The target was the putative ankyrin repeat protein RF_1087 from Rickettsia felis.

Target sequence: MKRIIKKDQSSVINYINDQKLLHLAIRAGYKNIVEYLLKKGANPNIQNNNGETTLHFAAMNGCVRTIECLIKSGAIIDSFDKFERTPLELAINSGNTDAVKLFLQYEATIGNTLNQYLNILVKN

Starting antibody Fv: VH: QVQLVQSGAEVKKPGSSVKVSCKASGGSFSDYSAHWVRQAPGQGLEWIGRIIVILDVTNYNQKFKGRATITADKSTSTAYMELSSLRSEDTAVYYCARRVYIGGIASAYWGQGTLVTVSS VL: QIQLTQSPSSLSASVGDRVTITCSASSSSYRLYWYQQKPGKAPKAWIYYATRLLSGVPSRFSGSGSGTDYTLTISSLQPEDFATYYCQQLYSSQATFGGGTKVEIK

All structures and outcomes here came from computation, and none from an assay.

The first mutant combined H:Ile54Trp, L:Ser29Gln, L:Arg31Leu and L:Tyr49Met (H: and L: mark the antibody's heavy and light chains, each numbered sequentially; target residues have no prefix). The starting design, the initial baseline, had no reliably modelled pose, so its contacts were unknown. Predicted binding was reduced. The mutant's placement was also uncertain, leaving no structural explanation.

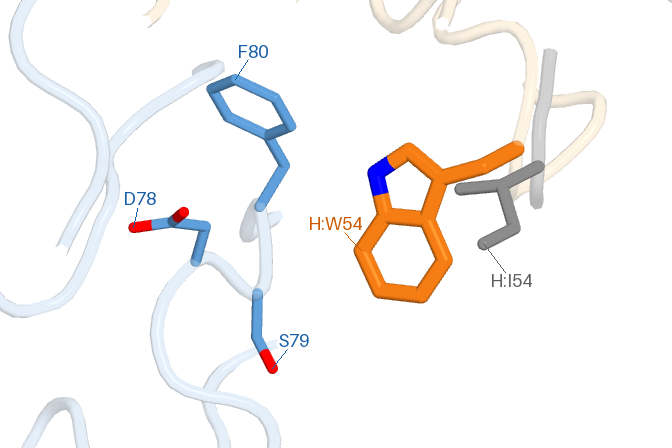
H:Ile54Trp near Asp78, Ser79 and Phe80, with the old binder laid onto the new pose (old side chain gray, new orange, target residues blue). In every panel, a dashed line is a polar contact in that particular model; the text counts only contacts that most of the models share.

H:Leu55Glu and L:Arg52Leu altered CDR-H2 and CDR-L2, again with no known contacts to start from. Predicted affinity decreased, and no trustworthy pose emerged to show why.

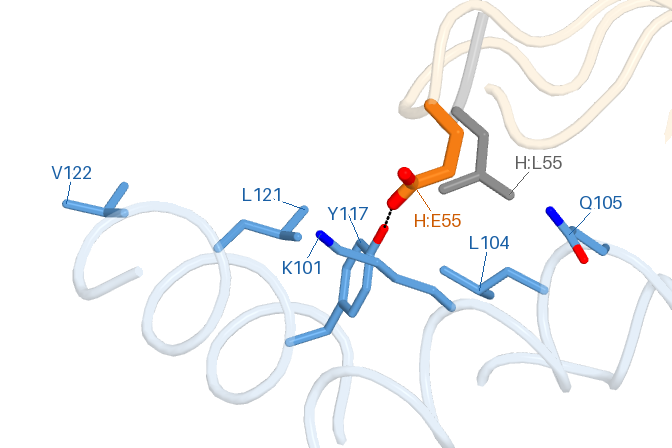
H:Leu55Glu beside Lys101, Leu104 and Val122.

H:Ser33Tyr and L:Ser92Leu replaced two serines, also without known partners, in CDR-H1 and CDR-L3. Predicted binding improved greatly, and this mutant became the baseline. In a now well-defined pose, H:Tyr33 lay against Leu104, Glu107 and Ala108 and hydrogen-bonded to the Ala108 backbone, while L:Leu92 met Gln105 and Tyr106. The larger side chains probably supplied packing surface that serine lacked, though neither was tested alone.

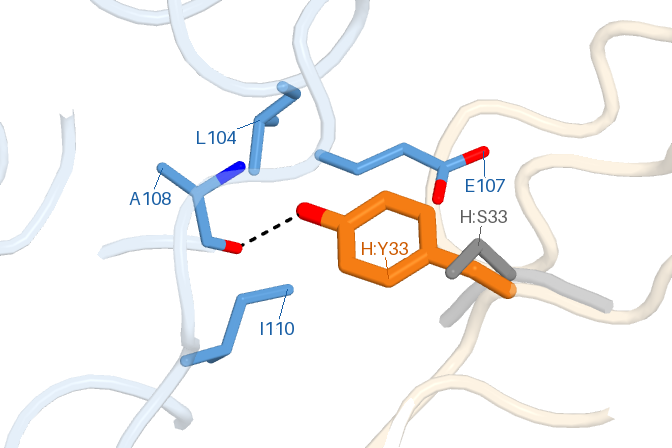
H:Ser33Tyr with Leu104, Glu107, Ala108 and Ile110.

H:Tyr32Pro removed a CDR-H1 side chain that touched Ile110 and hydrogen-bonded to Asn115. Predicted binding was essentially unchanged, so the baseline stayed. Proline kept the Ile110 contact, and new packing elsewhere, including H:Phe29 against Asn115, may have offset the lost bond.

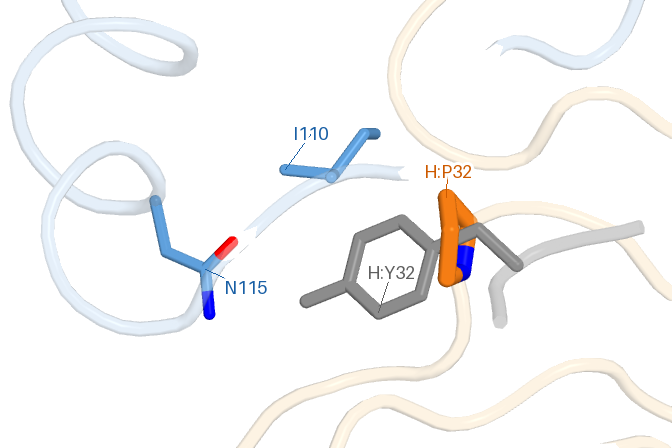
H:Tyr32Pro beside Ile110 and Asn115.

L:Ser93Gln lengthened a CDR-L3 residue that had no consistent target contact. Predicted affinity increased slightly, and the mutation was kept. Glutamine reached Gln105 and the pose shifted, bringing H:Ile54 to Val122, H:Leu55 to Lys101 and L:Arg31 to the Glu107 backbone. Other light-chain contacts were lost, perhaps explaining the small gain.

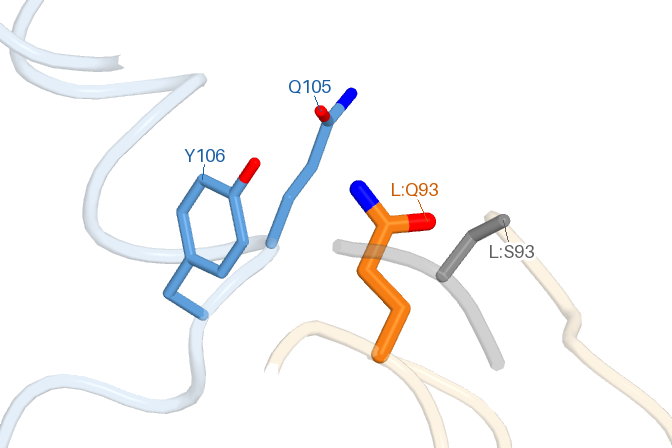
L:Ser93Gln near Gln105 and Tyr106.

The next mutant carried H:Ile52Val, H:Gly103Tyr, H:Ala106Tyr and L:Ala95Arg. H:Ile52 had packed against Leu104 and Gln105, H:Ala106 had grazed Thr109, and the others had no stable partners. Predicted binding improved, and all four entered the baseline. L:Arg95 formed a salt bridge with Glu107, H:Val52 retained Leu104, and H:Val57 picked up Gln105. The new tyrosines made little or no contact, so the charge pair was a plausible cause, although it was not isolated.

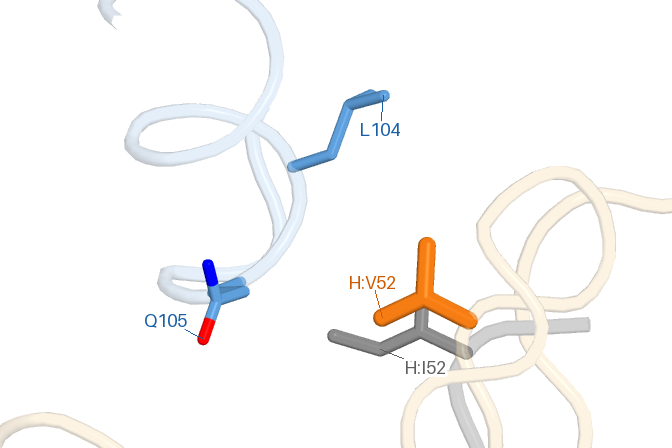
H:Ile52Val with Leu104 and Gln105.

H:Arg50Asn came with L:Gln93Trp. The CDR-H2 arginine had formed a salt bridge with Glu107 and a hydrogen bond to the Gln105 backbone; the glutamine had rested on Gln105 and Tyr106. Predicted affinity decreased sharply. In a shifted pose, H:Asn50 hydrogen-bonded to Glu107 and L:Trp93 touched only Gln105. Losing arginine's charge and reach probably hurt, as might the added bulk in CDR-L3.

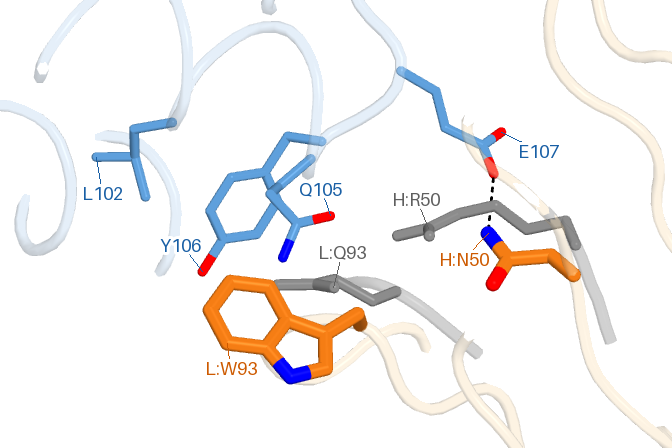
L:Gln93Trp and H:Arg50Asn around Gln105, Tyr106 and Glu107.

L:Ala50Val and L:Gln93Pro changed an alanine with no steady contact and that same glutamine. The pair reduced predicted binding. Neither new residue engaged the target, which suggested that the lost packing on Gln105 and Tyr106 mattered.

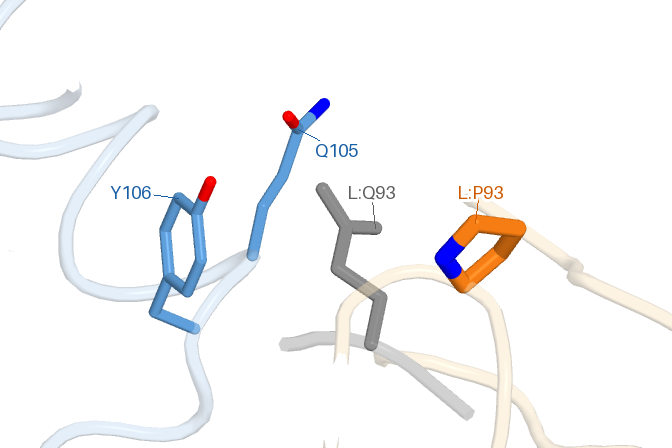
L:Gln93Pro near Gln105 and Tyr106.

H:Tyr32Leu, H:Arg50His, H:Tyr101Trp and L:Arg31Tyr were tried together. H:Tyr32 had contacted Ile110 and Asn115, H:Arg50 had held Gln105 and Glu107, H:Tyr101 had touched Thr109, and L:Arg31 had hydrogen-bonded to the Tyr106 backbone. Predicted binding was greatly reduced, and the antibody could no longer be placed reliably. Removing several polar anchors at once may have been responsible.

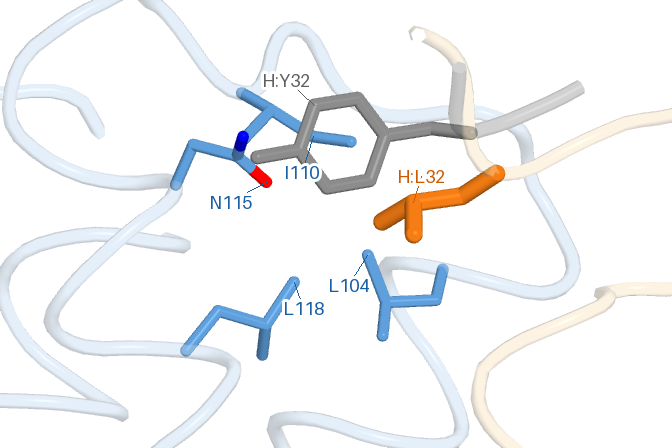
H:Tyr32Leu with Leu104, Ile110, Asn115 and Leu118.

H:Ile54Ser changed a CDR-H2 residue nestled against Leu118, Asn119 and Val122 on a target helix. Predicted affinity decreased. Serine only brushed Leu104 and Val122, and neighbouring H:Leu55 lost Val122. A small polar group apparently could not cover this largely hydrophobic patch.

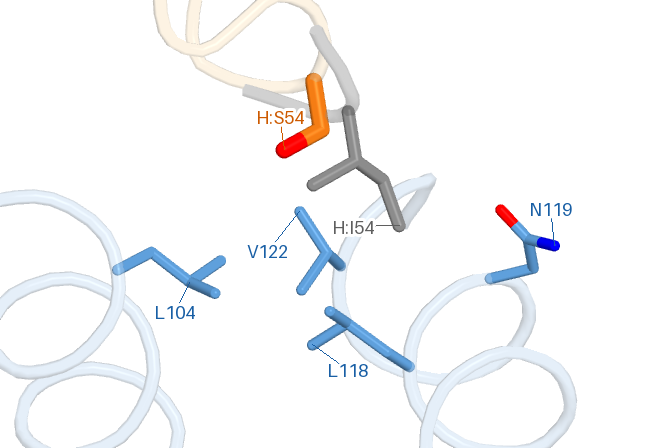
H:Ile54Ser among Leu104, Leu118, Asn119 and Val122.

L:Ala50Ile enlarged the CDR-L2 alanine that lacked a target partner. With predicted binding about the same, the baseline was retained. Isoleucine found no partner either. This tolerance suggested that proline had caused the earlier loss with L:Ala50Val and L:Gln93Pro.

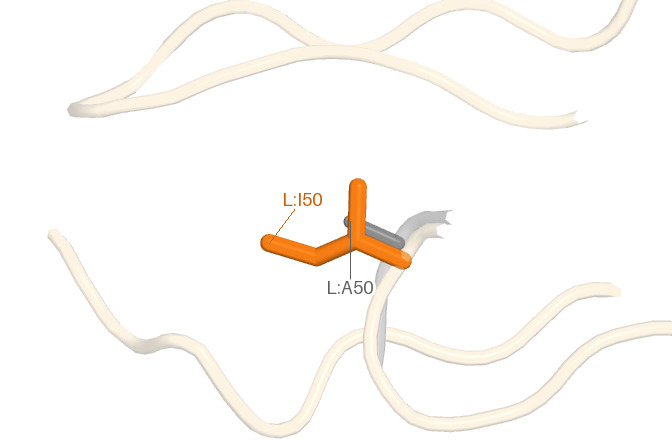
L:Ala50Ile, with no target residue close enough to draw.

H:Ile102Ser replaced a CDR-H3 residue that made no lasting contact. Predicted affinity hardly moved, and the mutation was not kept. Serine grazed Asn112, while H:Tyr103 gained Phe80 and Glu84, possibly balancing the loss of the H:Arg50 salt bridge.

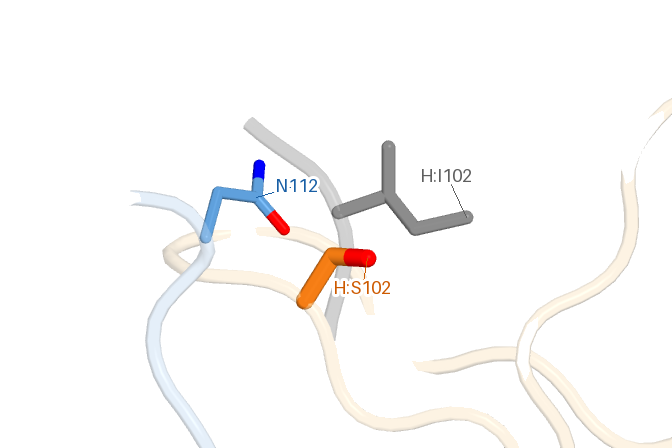
H:Ile102Ser beside Asn112.

H:Tyr101Asn exchanged the ring lying on Thr109 for a small amide. It left predicted binding effectively unchanged and was not adopted. Asparagine still touched Thr109, so the ring seemed dispensable.

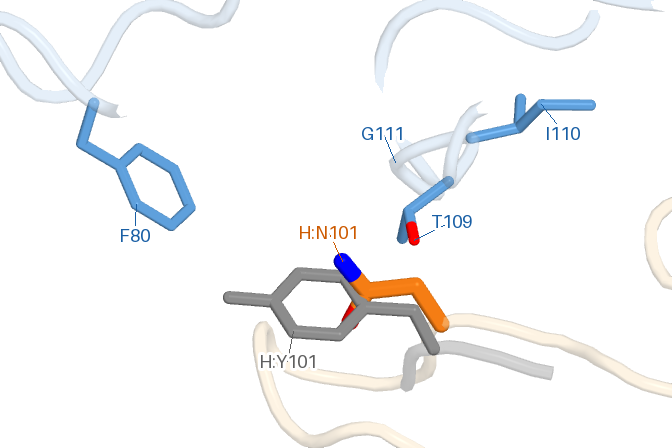
H:Tyr101Asn with Phe80, Thr109, Ile110 and Gly111.

Another mutant joined H:Tyr32Trp, H:Tyr103His, L:Arg31Trp and L:Leu92Glu. In that order, the old residues had contacted Ile110 and Asn115; Asn112, lightly; the Tyr106 backbone; and Ile71, Lys72 and Tyr106. Predicted binding was reduced. The pose moved, H:Trp32 lost contact and H:His103 skimmed Phe80. L:Trp31 reached Ile71 and Ile77, and L:Glu92 formed a salt bridge with Lys72, but these gains apparently did not repay the lost packing.

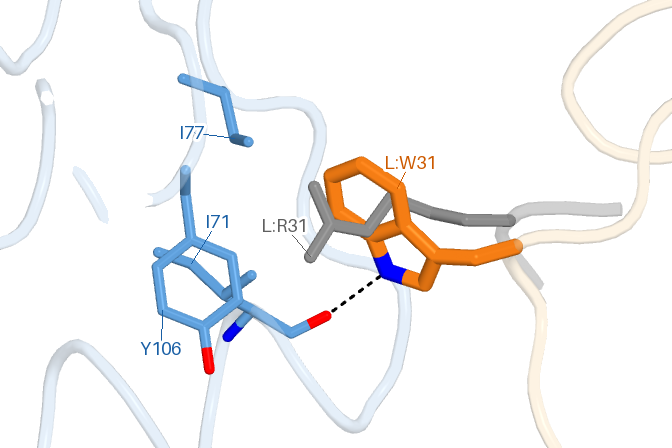
L:Arg31Trp near Ile71, Ile77 and Tyr106, with the old binder laid onto the new pose.

H:Tyr33Arg and L:Tyr49Thr replaced two tyrosines. The first had packed against Leu104, Glu107 and Ile110 and bonded to the Ala108 backbone; the second had hydrogen-bonded to Asp78. A decrease in predicted affinity followed. H:Arg33 bonded to the Leu104 and Ala108 backbones but no longer packed against Leu104, and L:Thr49 fell out of contact. H:His35 and H:Arg50 also lost their bonds to Glu107. Any of these losses could have contributed.

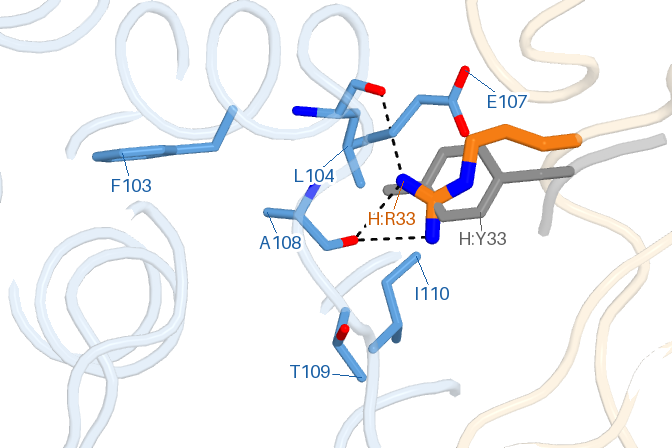
H:Tyr33Arg among Leu104, Glu107, Ala108 and Ile110.

H:Ser28Asn, at a position without steady contact, accompanied L:Gln93Pro, where glutamine had touched Gln105 and Tyr106. Predicted binding was reduced. The pose shifted, H:Asn28 just reached Asn115, and proline again made no stable contact. Its short, rigid ring probably suited this loop poorly.

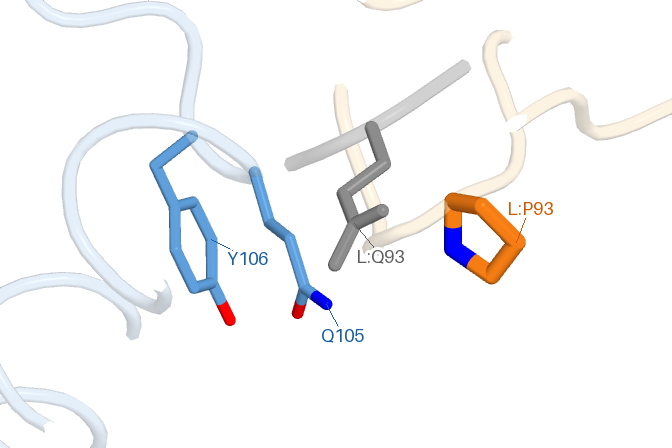
L:Gln93Pro beside Gln105 and Tyr106.

H:Arg50Met and L:Gln93His revisited the arginine paired with Glu107 and the glutamine on Gln105 and Tyr106. Predicted affinity decreased. In a shifted pose, histidine kept both contacts and added a hydrogen bond to Gln105, whereas methionine merely packed against Glu107. The loss of arginine's salt bridge and backbone hydrogen bond was thus the likelier cause.

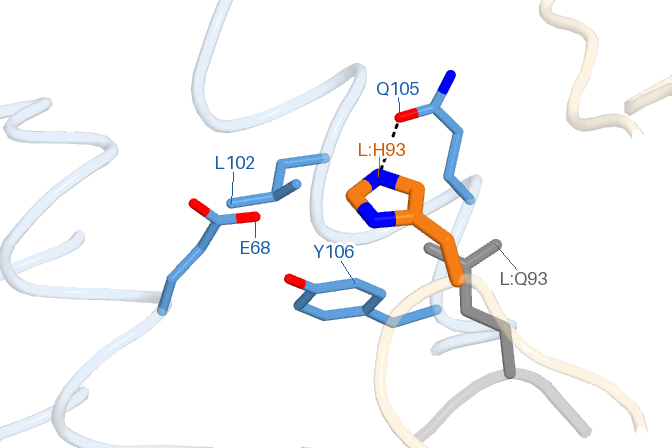
L:Gln93His with Glu68, Leu102, Gln105 and Tyr106.

The best design overall carried H:Ser33Tyr, H:Ile52Val, H:Gly103Tyr, H:Ala106Tyr, L:Ser92Leu, L:Ser93Gln and L:Ala95Arg. Its interface was confidently modelled, and its predicted binding was greatly improved over the start.

Final sequence: VH: QVQLVQSGAEVKKPGSSVKVSCKASGGSFSDYYAHWVRQAPGQGLEWIGRIVVILDVTNYNQKFKGRATITADKSTSTAYMELSSLRSEDTAVYYCARRVYIYGIYSAYWGQGTLVTVSS VL: QIQLTQSPSSLSASVGDRVTITCSASSSSYRLYWYQQKPGKAPKAWIYYATRLLSGVPSRFSGSGSGTDYTLTISSLQPEDFATYYCQQLYLQQRTFGGGTKVEIK

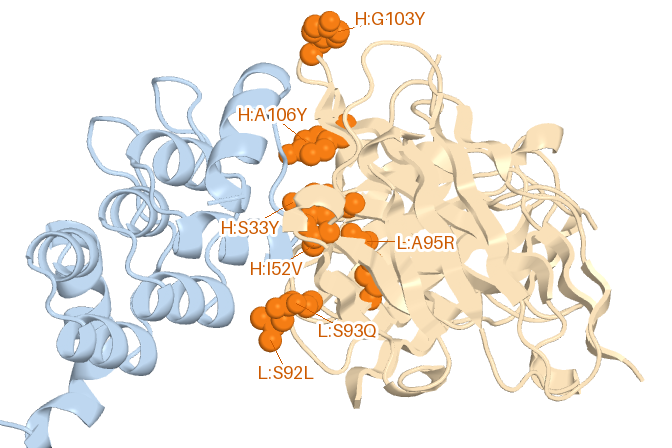
The whole final complex, with the target pale blue, the binder pale orange and side chains that differ from the start as orange spheres.

The predictions favored a binder centred on the target's stretch from Leu104 to Ile110. H:Tyr33 offered an aromatic ring with a backbone hydrogen bond, and L:Leu92 a hydrophobic side chain against Ile71, Lys72 and Tyr106. Acidic Glu107 was met by positive charge from H:Arg50 and L:Arg95, plus a hydrogen bond from H:His35. Single mutations supported hydrophobic H:Ile54 against the Leu118 and Val122 patch and, more modestly, L:Gln93 reaching Gln105.

The predictions disfavored a small polar replacement for H:Ile54, as well as combinations that removed H:Arg50, put proline in place of L:Gln93, or swapped H:Tyr33 or L:Leu92 for a charged residue. Single changes at H:Tyr32, H:Tyr101, H:Ile102 and L:Ala50 were tolerated but gained nothing. Overall, they favored adding polar contacts where the surrounding hydrophobic packing could be preserved.